# Designing a nanobody against FliA

The target is flagellar biosynthesis protein FliA from Eubacteriales.

Target sequence: MLPVWLLLMLNGLFVSLRLTGGEGSFPRPLKAEEERACLEAMAAGDPEARDRLIEHNLRLVAHIVKKYYTPNGDQDDLISIGTIGLIKGITTFKSDKQVRLATYASRCIENAILSQQTFYLSMWLIAPT

Starting nanobody, numbered sequentially along its chain: QVQLQESGGGLVQAGGSLRLSCAASGTTYESFYSGWYRQAPGKERELVAGIDIFGDTDYADSVKSRFTISRDNAKNTVYLQMNSLKPEDTAVYYCAADYKDSSVRRYWGQGTQVTVSS

Modelled complex:
Amino acid sequence: MLPVWLLLMLNGLFVSLRLTGGEGSFPRPLKAEEERACLEAMAAGDPEARDRLIEHNLRLVAHIVKKYYTPNGDQDDLISIGTIGLIKGITTFKSDKQVRLATYASRCIENAILSQQTFYLSMWLIAPT
Amino acid sequence: QVQLQESGGGLVQAGGSLRLSCAASGTTYESFYSGWYRQAPGKERELVAGIDIFGDTDYADSVKSRFTISRDNAKNTVYLQMNSLKPEDTAVYYCAADYKDSSVRRYWGQGTQVTVSS
Repeated sequence: MLPVWLLLMLNGLFVSLRLTGGEGSFPRPLKAEEERACLEAMAAGDPEARDRLIEHNLRLVAHIVKKYYTPNGDQDDLISIGTIGLIKGITTFKSDKQVRLATYASRCIENAILSQQTFYLSMWLIAPT
Repeated sequence: QVQLQESGGGLVQAGGSLRLSCAASGTTYESFYSGWYRQAPGKERELVAGIDIFGDTDYADSVKSRFTISRDNAKNTVYLQMNSLKPEDTAVYYCAADYKDSSVRRYWGQGTQVTVSS
């Protein structure tokens, strides 16, 4: 179950994307030193560090999902799927790789979107009418 | 293969300015983070300035207000404008960039020497 603060921020992201098509009102990405500190704190078991990493990367979800918008697609579904991918990216990130979190998480977000689209296509192809 | 090429280094007197360039080749992907690092003799490599895909910048305290990082996506090039240079800015400057292509990794340039004389 997603925490209430994340649901509120996702709702704000949905509204912002529908009204402006932009990401400008969300928290800016963490600076390199802040990101490193949050990753270390999360590895030590601090749940607020994990939430902070999610919060400061919601702009990344918005940025990535725009590539996959379709005229008939459900944008809220893409944002939700992308956020799941972000959370997976944050929880699986290995800080010893030297890359910033956003680079790794962007791949996880895209993989989540593409995996979900492939799953829906497979269900339609094999579902009885 | 992604390759990063630095240019613009050299010898300059204290108070002077230099502009470093980092041109990327071998990719059509946008970088998610680009930065300039420096390493003085006997010291560890340190972040000088970074810029992310949204254009948000981050600077080391020692260079804040004197250095400016910028990006030209059309030329696939990242710049570091260095003003009011001090002898303690003397170092080898390295460009780095993160890409999410088939392997999520950071790429490094070969480095360019910046020497600030008093």

All structures and outcomes here are computed predictions, not laboratory measurements.

## Step 1: Tyrosine in place of Phe54, leucine in place of Asp56

With tyrosine in place of Phe54 and leucine in place of Asp56, the binder's predicted affinity falls sharply. In CDR2 of the parent, the best design so far, Phe54 rests against the target's Pro29, Arg59, Leu60 and His63, while Asp56 forms a salt bridge with Arg59. The variant has no reliable pose. Either the added hydroxyl or the lost charge could be responsible, and both mutations are dropped.

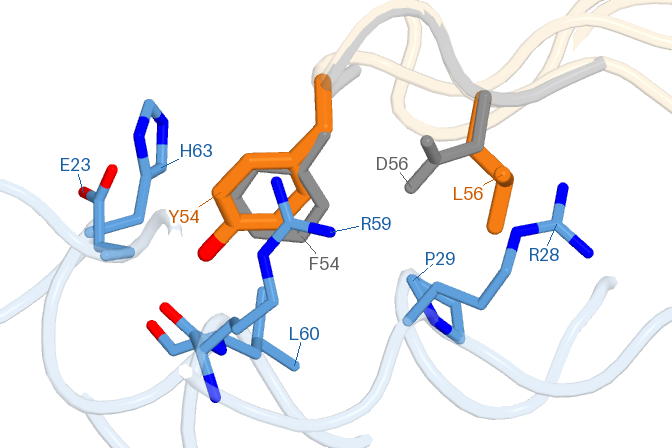
Tyr54 and Leu56 overlaid on the parent's pose near target Pro29, Arg59, Leu60 and His63, with old side chains gray, new ones orange and target residues blue. In every panel, a dashed line is a polar contact in that particular model; some don't hold up in repeat predictions, and the text doesn't count them.

## Step 2: Tyrosine in place of Asp58

Due to tyrosine in place of Asp58, the modelled interaction is severely undermined. This CDR2 aspartate lies against the target's Lys31 and hydrogen-bonds to the backbone of Ala32. The variant cannot be placed with confidence, perhaps because a bulky neutral ring is a poor substitute for a small carboxylate beside a lysine. Asp58 stays.

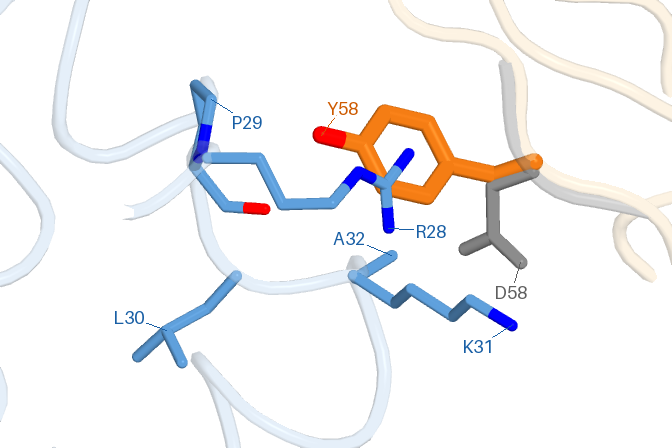
Tyr58 overlaid on the parent's pose near target Lys31 and Ala32.

## Step 3: Tyrosine in place of Asp56

With tyrosine in place of Asp56, the binder is predicted to bind more strongly than the parent. The salt bridge to the target's Arg59 gives way to a hydrogen bond, and the ring lies against Arg28, Pro29 and Arg59, although binder Phe54 loses touch with Pro29. Tyrosine probably suits this spot because it covers more surface while keeping a polar link to the arginine. This variant becomes the parent.

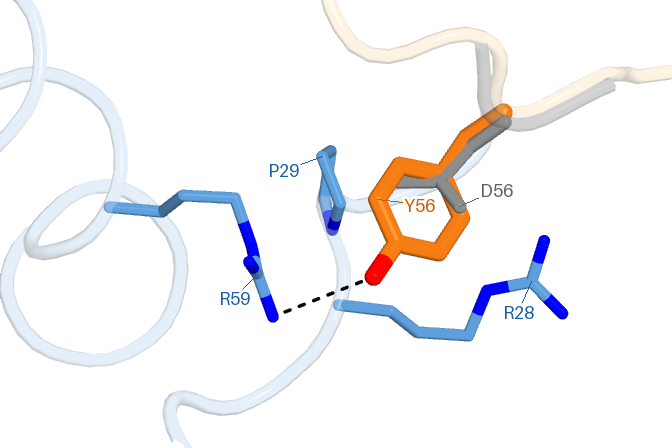
Tyr56 replacing aspartate beside target Arg28, Pro29 and Arg59.

## Step 4: Glutamate in place of Asp98

Binding-wise, the variant with glutamate in place of Asp98 is predicted to be improved. Both side chains at this CDR3 position contact the target's Val99 and Thr103 and hydrogen-bond to Thr103 and the Arg100 backbone. Glutamate, one methylene longer, also nestles against Arg100, which plausibly outweighs a lost backbone hydrogen bond between binder Asp101 and target Arg107. Glu98 is carried forward.

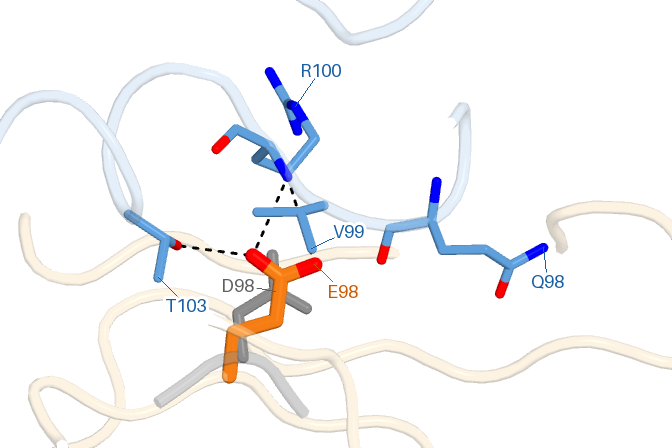
Glu98 replacing aspartate beside target Val99, Arg100 and Thr103.

## Step 5: Isoleucine in place of Glu98

Next comes isoleucine in place of Glu98, which greatly hurts predicted binding. No dependable pose emerges. Isoleucine's branched hydrocarbon cannot make glutamate's hydrogen bonds to the target's Arg100 backbone and Thr103, so nonpolar contact alone seems insufficient here. Glu98 remains.

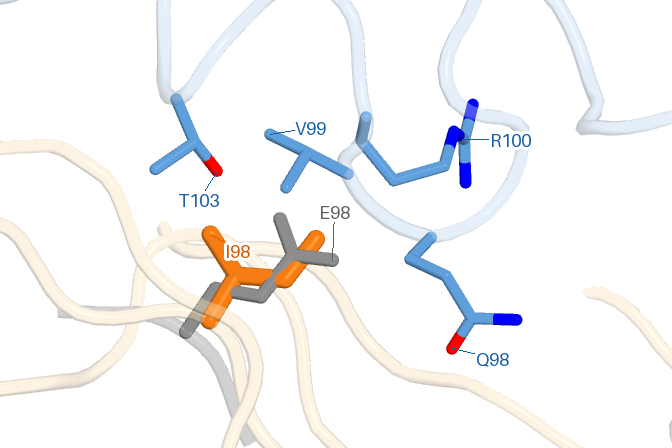
Ile98 overlaid on the parent's pose near target Val99, Arg100 and Thr103.

## Step 6: Isoleucine in place of Phe32, tryptophan in place of Tyr99

The binder receives isoleucine in place of Phe32 and tryptophan in place of Tyr99, and what follows is enhanced binding in the model. In CDR1, Phe32 contacts the target's Leu60, Thr103 and Ser106, whereas the smaller isoleucine sits against Ala102 and Thr103. Binder position 99, in CDR3, only grazes Thr103 with either ring.

Elsewhere, binder Glu30 gains contact and a hydrogen bond with target His63, and Phe54 regains Pro29. The loops may be settling into a better fit, but neither mutation can take the credit alone. Both are kept.

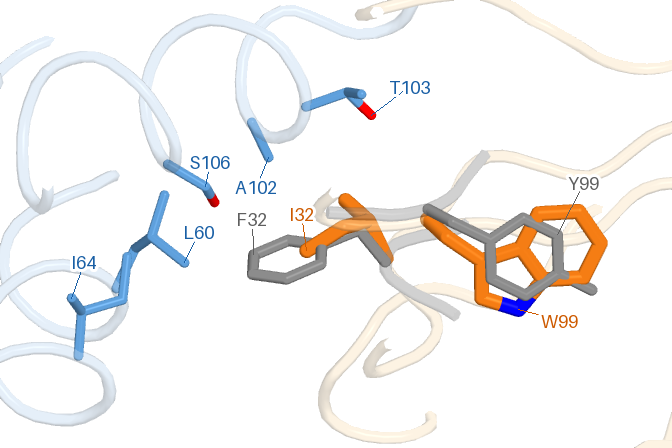
Ile32 and Trp99 replacing phenylalanine and tyrosine, with target Leu60, Ala102, Thr103 and Ser106.

## Step 7: Phenylalanine in place of Ile32, glutamine in place of Arg106

With phenylalanine in place of Ile32 and glutamine in place of Arg106, predicted affinity drops steeply. Phe32 resumes its old contacts, while binder Glu30 no longer lies against target His63, nor Phe54 against Pro29. In CDR3, Arg106's hydrogen bond to the target's Gln98 backbone disappears, and the shorter glutamine merely brushes Gln98 and Val99. Either mutation could contribute, and neither is kept.

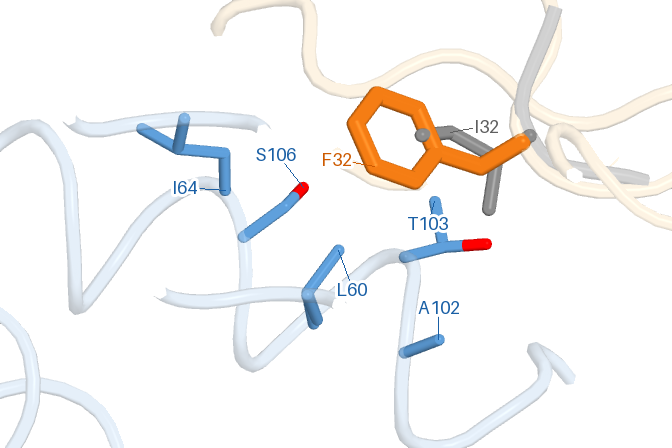
Phe32 replacing isoleucine near target Leu60, Ala102, Thr103 and Ser106.

## Step 8: Valine in place of Glu30, aspartate in place of Glu98

Due to valine in place of Glu30 and aspartate in place of Glu98, the computed interaction is much weakened. Valine cannot hydrogen-bond to the target's His63 and makes no lasting contact. Asp98 keeps its hydrogen bonds but loses the snug fit against target Arg100, reversing step 4. Binder Phe54 also leaves Pro29, while Lys100 gains contact with target Arg107. Valine's share of the loss is unclear, and the parent stands.

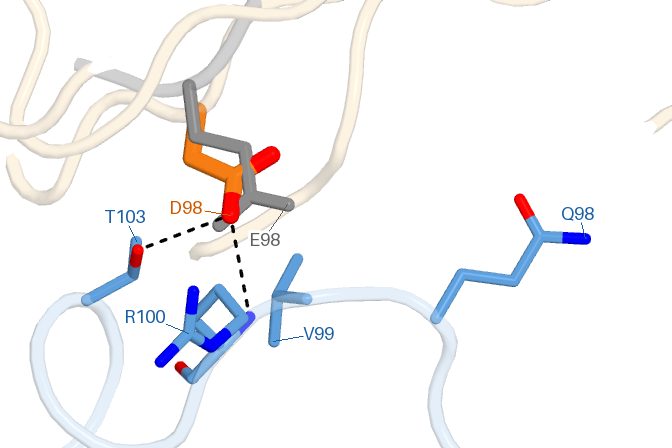
Asp98 replacing glutamate beside target Val99, Arg100 and Thr103.

## Step 9: Glutamine in place of Asp58 and of Val104

With glutamine in place of both Asp58 and Val104, the binder is expected to bind far more weakly than the parent. It has no credible pose. One mutation removes the charge beside the target's Lys31, while the other puts a polar amide where CDR3's valine sits against target Thr103, Tyr104 and Arg107. Either could be costly, and both are discarded.

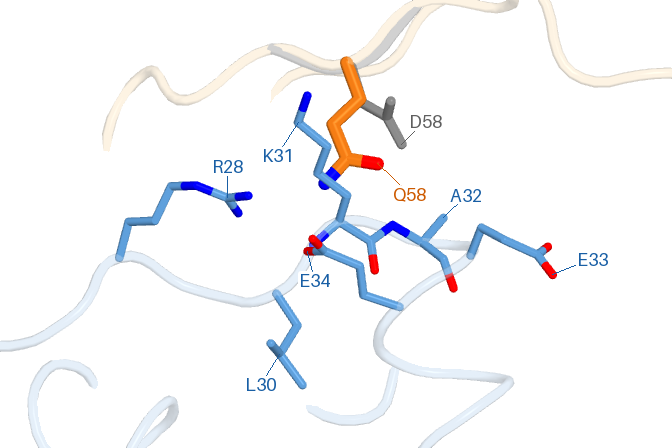
Gln58 overlaid on the parent's pose near target Lys31 and Ala32.

## Step 10: Asparagine in place of Asp52, tyrosine in place of Phe54

In predicted binding, the variant with asparagine in place of Asp52 and tyrosine in place of Phe54 is essentially unchanged. Its pose, however, is different. Asp52, in CDR2, only skims the target's Pro29, but Asn52 hydrogen-bonds to Gln117. Tyr54 leaves phenylalanine's patch for target Tyr68, Thr70, Gly73, Leu78 and Gln117, and hydrogen-bonds to the Asp74 backbone. A similar outcome therefore does not show that the original site tolerates these mutations. The parent is retained.

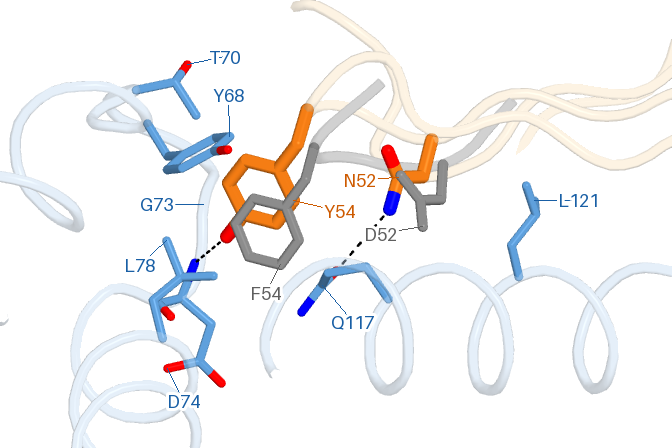
Asn52 and Tyr54 with the parent laid onto the new pose, near target Tyr68, Thr70, Asp74 and Gln117.

## Step 11: Leucine in place of Asp52

Consider leucine in place of Asp52, which badly hurts modelled binding. The variant finds no trustworthy pose, something aspartate's faint contact with target Pro29 does not explain. A small polar residue here may help shape CDR2. Asp52 stays.

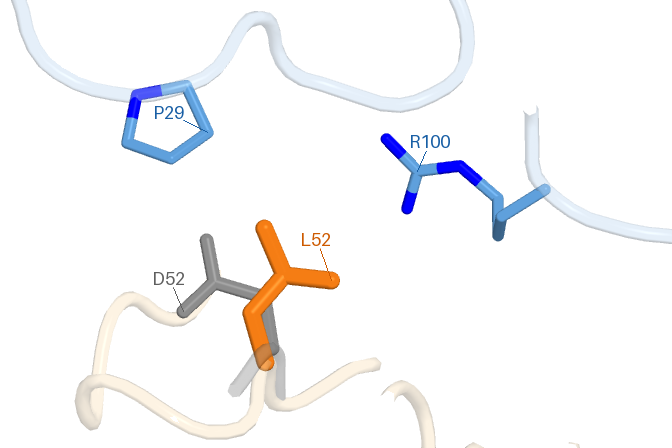
Leu52 overlaid on the parent's pose near target Pro29 and Arg100.

## Step 12: Methionine in place of Tyr33, valine in place of Ser102

The binder is changed by methionine in place of Tyr33 and valine in place of Ser102, and a large predicted impairment follows. Its placement becomes uncertain. Tyr33, in CDR1, lies against the target's Arg100, and methionine has no flat ring to offer that arginine. Ser102 hardly reaches target Arg107, but valine could alter the shape of CDR3. The effects cannot be separated, and both mutations are dropped.

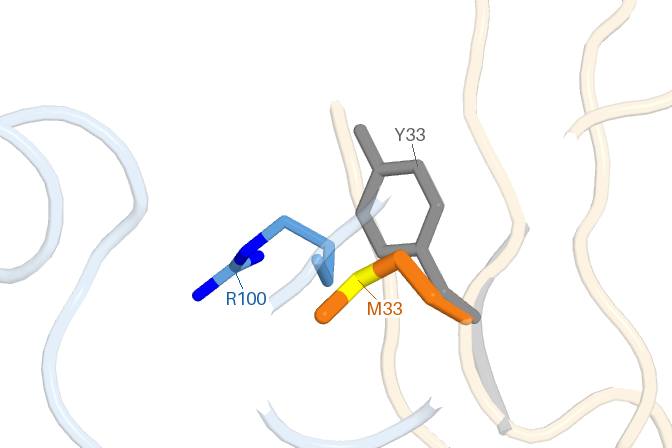
Met33 overlaid on the parent's pose near target Arg100.

## Step 13: Lysine in place of Asp52

With lysine in place of Asp52, computed affinity falls a long way. Again there is no reliable pose, and the marginal contact with target Pro29 offers little explanation. Since neutral leucine also fares poorly, size or loop shape may matter as well as charge. The parent keeps Asp52.

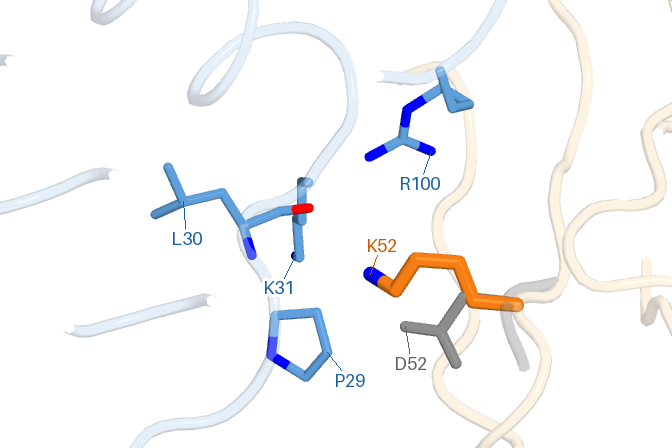
Lys52 overlaid on the parent's pose near target Pro29, Lys31 and Arg100.

## Step 14: Aspartate in place of Tyr56 and of Glu98

Due to aspartate in place of both Tyr56 and Glu98, the predicted interaction is heavily undermined. Asp56 forms salt bridges with the target's Arg28 and Arg59, but the ring's packing against Arg28 and Pro29 is gone. Asp98 loses its fit against target Arg100, and binder Glu30 no longer rests on His63. In line with steps 3 and 4, salt bridges apparently cannot make up for the lost surface contact. Neither reversion is kept.

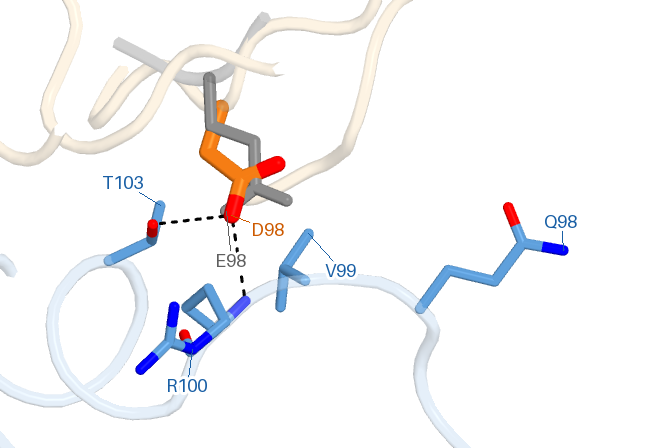
Asp98 replacing glutamate near target Gln98, Val99, Arg100 and Thr103.

## Step 15: Arginine in place of Lys100

With arginine in place of Lys100, the binder is predicted to bind about as strongly as the parent. Both residues at this CDR3 position contact the target's Ser106 and form a salt bridge with Glu110. Lysine sits near the like-charged target Lys67, and arginine lies against it. The shared salt bridge probably makes the two interchangeable. Lys100 is retained.

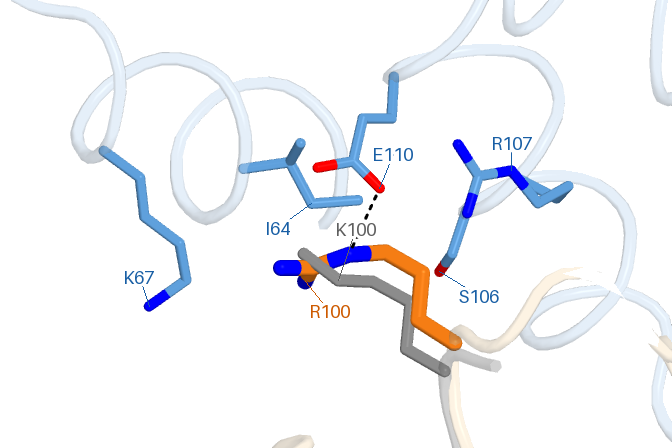
Binder Arg100 replacing lysine beside target Lys67, Ser106 and Glu110.

## Step 16: Asparagine in place of Glu98

The variant with asparagine in place of Glu98 is greatly impaired in predicted binding. It cannot be docked convincingly. Asparagine is close to aspartate in size, yet aspartate supports a pose with hydrogen bonds to the target's Arg100 backbone and Thr103. This suggests that the carboxylate itself matters. Glu98 stays.

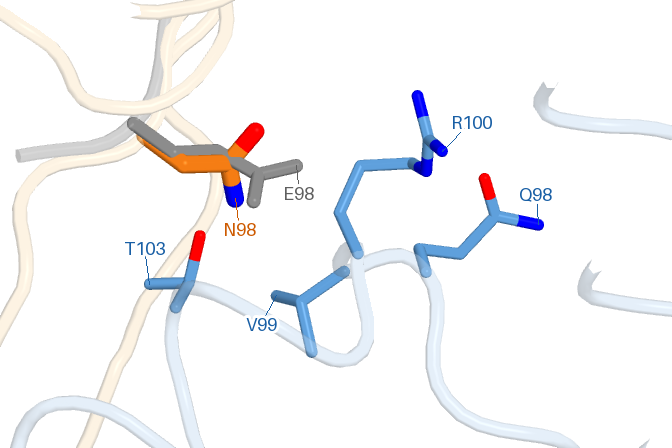
Asn98 overlaid on the parent's pose near target Val99, Arg100 and Thr103.

## The final design

The best design comes from step 6 and differs from the start by Ile32, Tyr56, Glu98 and Trp99. It is predicted to bind far better than the starting nanobody, with moderate confidence in the modelled interface.

Final sequence: QVQLQESGGGLVQAGGSLRLSCAASGTTYESIYSGWYRQAPGKERELVAGIDIFGYTDYADSVKSRFTISRDNAKNTVYLQMNSLKPEDTAVYYCAAEWKDSSVRRYWGQGTQVTVSS

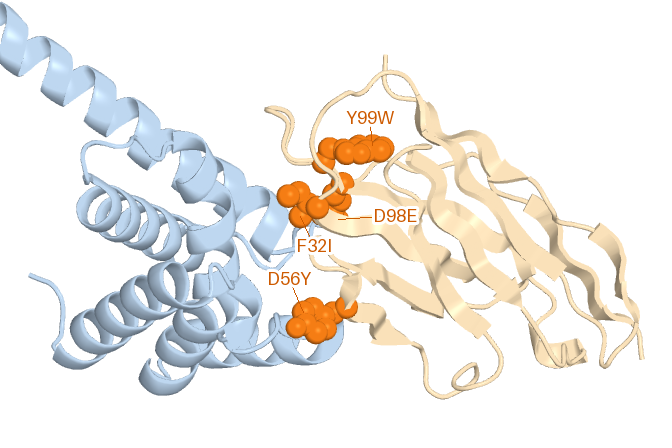
The final complex, with the target pale blue, the binder pale orange and the side chains that differ from the start as orange spheres.

## What this target wants from a binder

The predictions favor a carboxylate at binder position 98, preferably glutamate, to engage the target's Arg100 and Thr103. In CDR2, they favor tyrosine at 56 against target Arg28, Pro29 and Arg59, aspartate at 58 beside Lys31 and Ala32, and aspartate at 52 despite its minimal contact. At binder position 100, either lysine or arginine serves for the salt bridge to target Glu110. Ile32 and Trp99 are favored as a pair.

The other modelled contacts, binder first, are Glu30 with His63, Tyr33 with Arg100, Phe54 with the patch around Leu60, Val104 with Tyr104 and its neighbors, and Arg106 with the Gln98 backbone. These seem worth preserving, though none is mutated alone.

The predictions argue against isoleucine or asparagine at 98, tyrosine at 58, leucine or lysine at 52, and trading Tyr56's ring for salt bridges.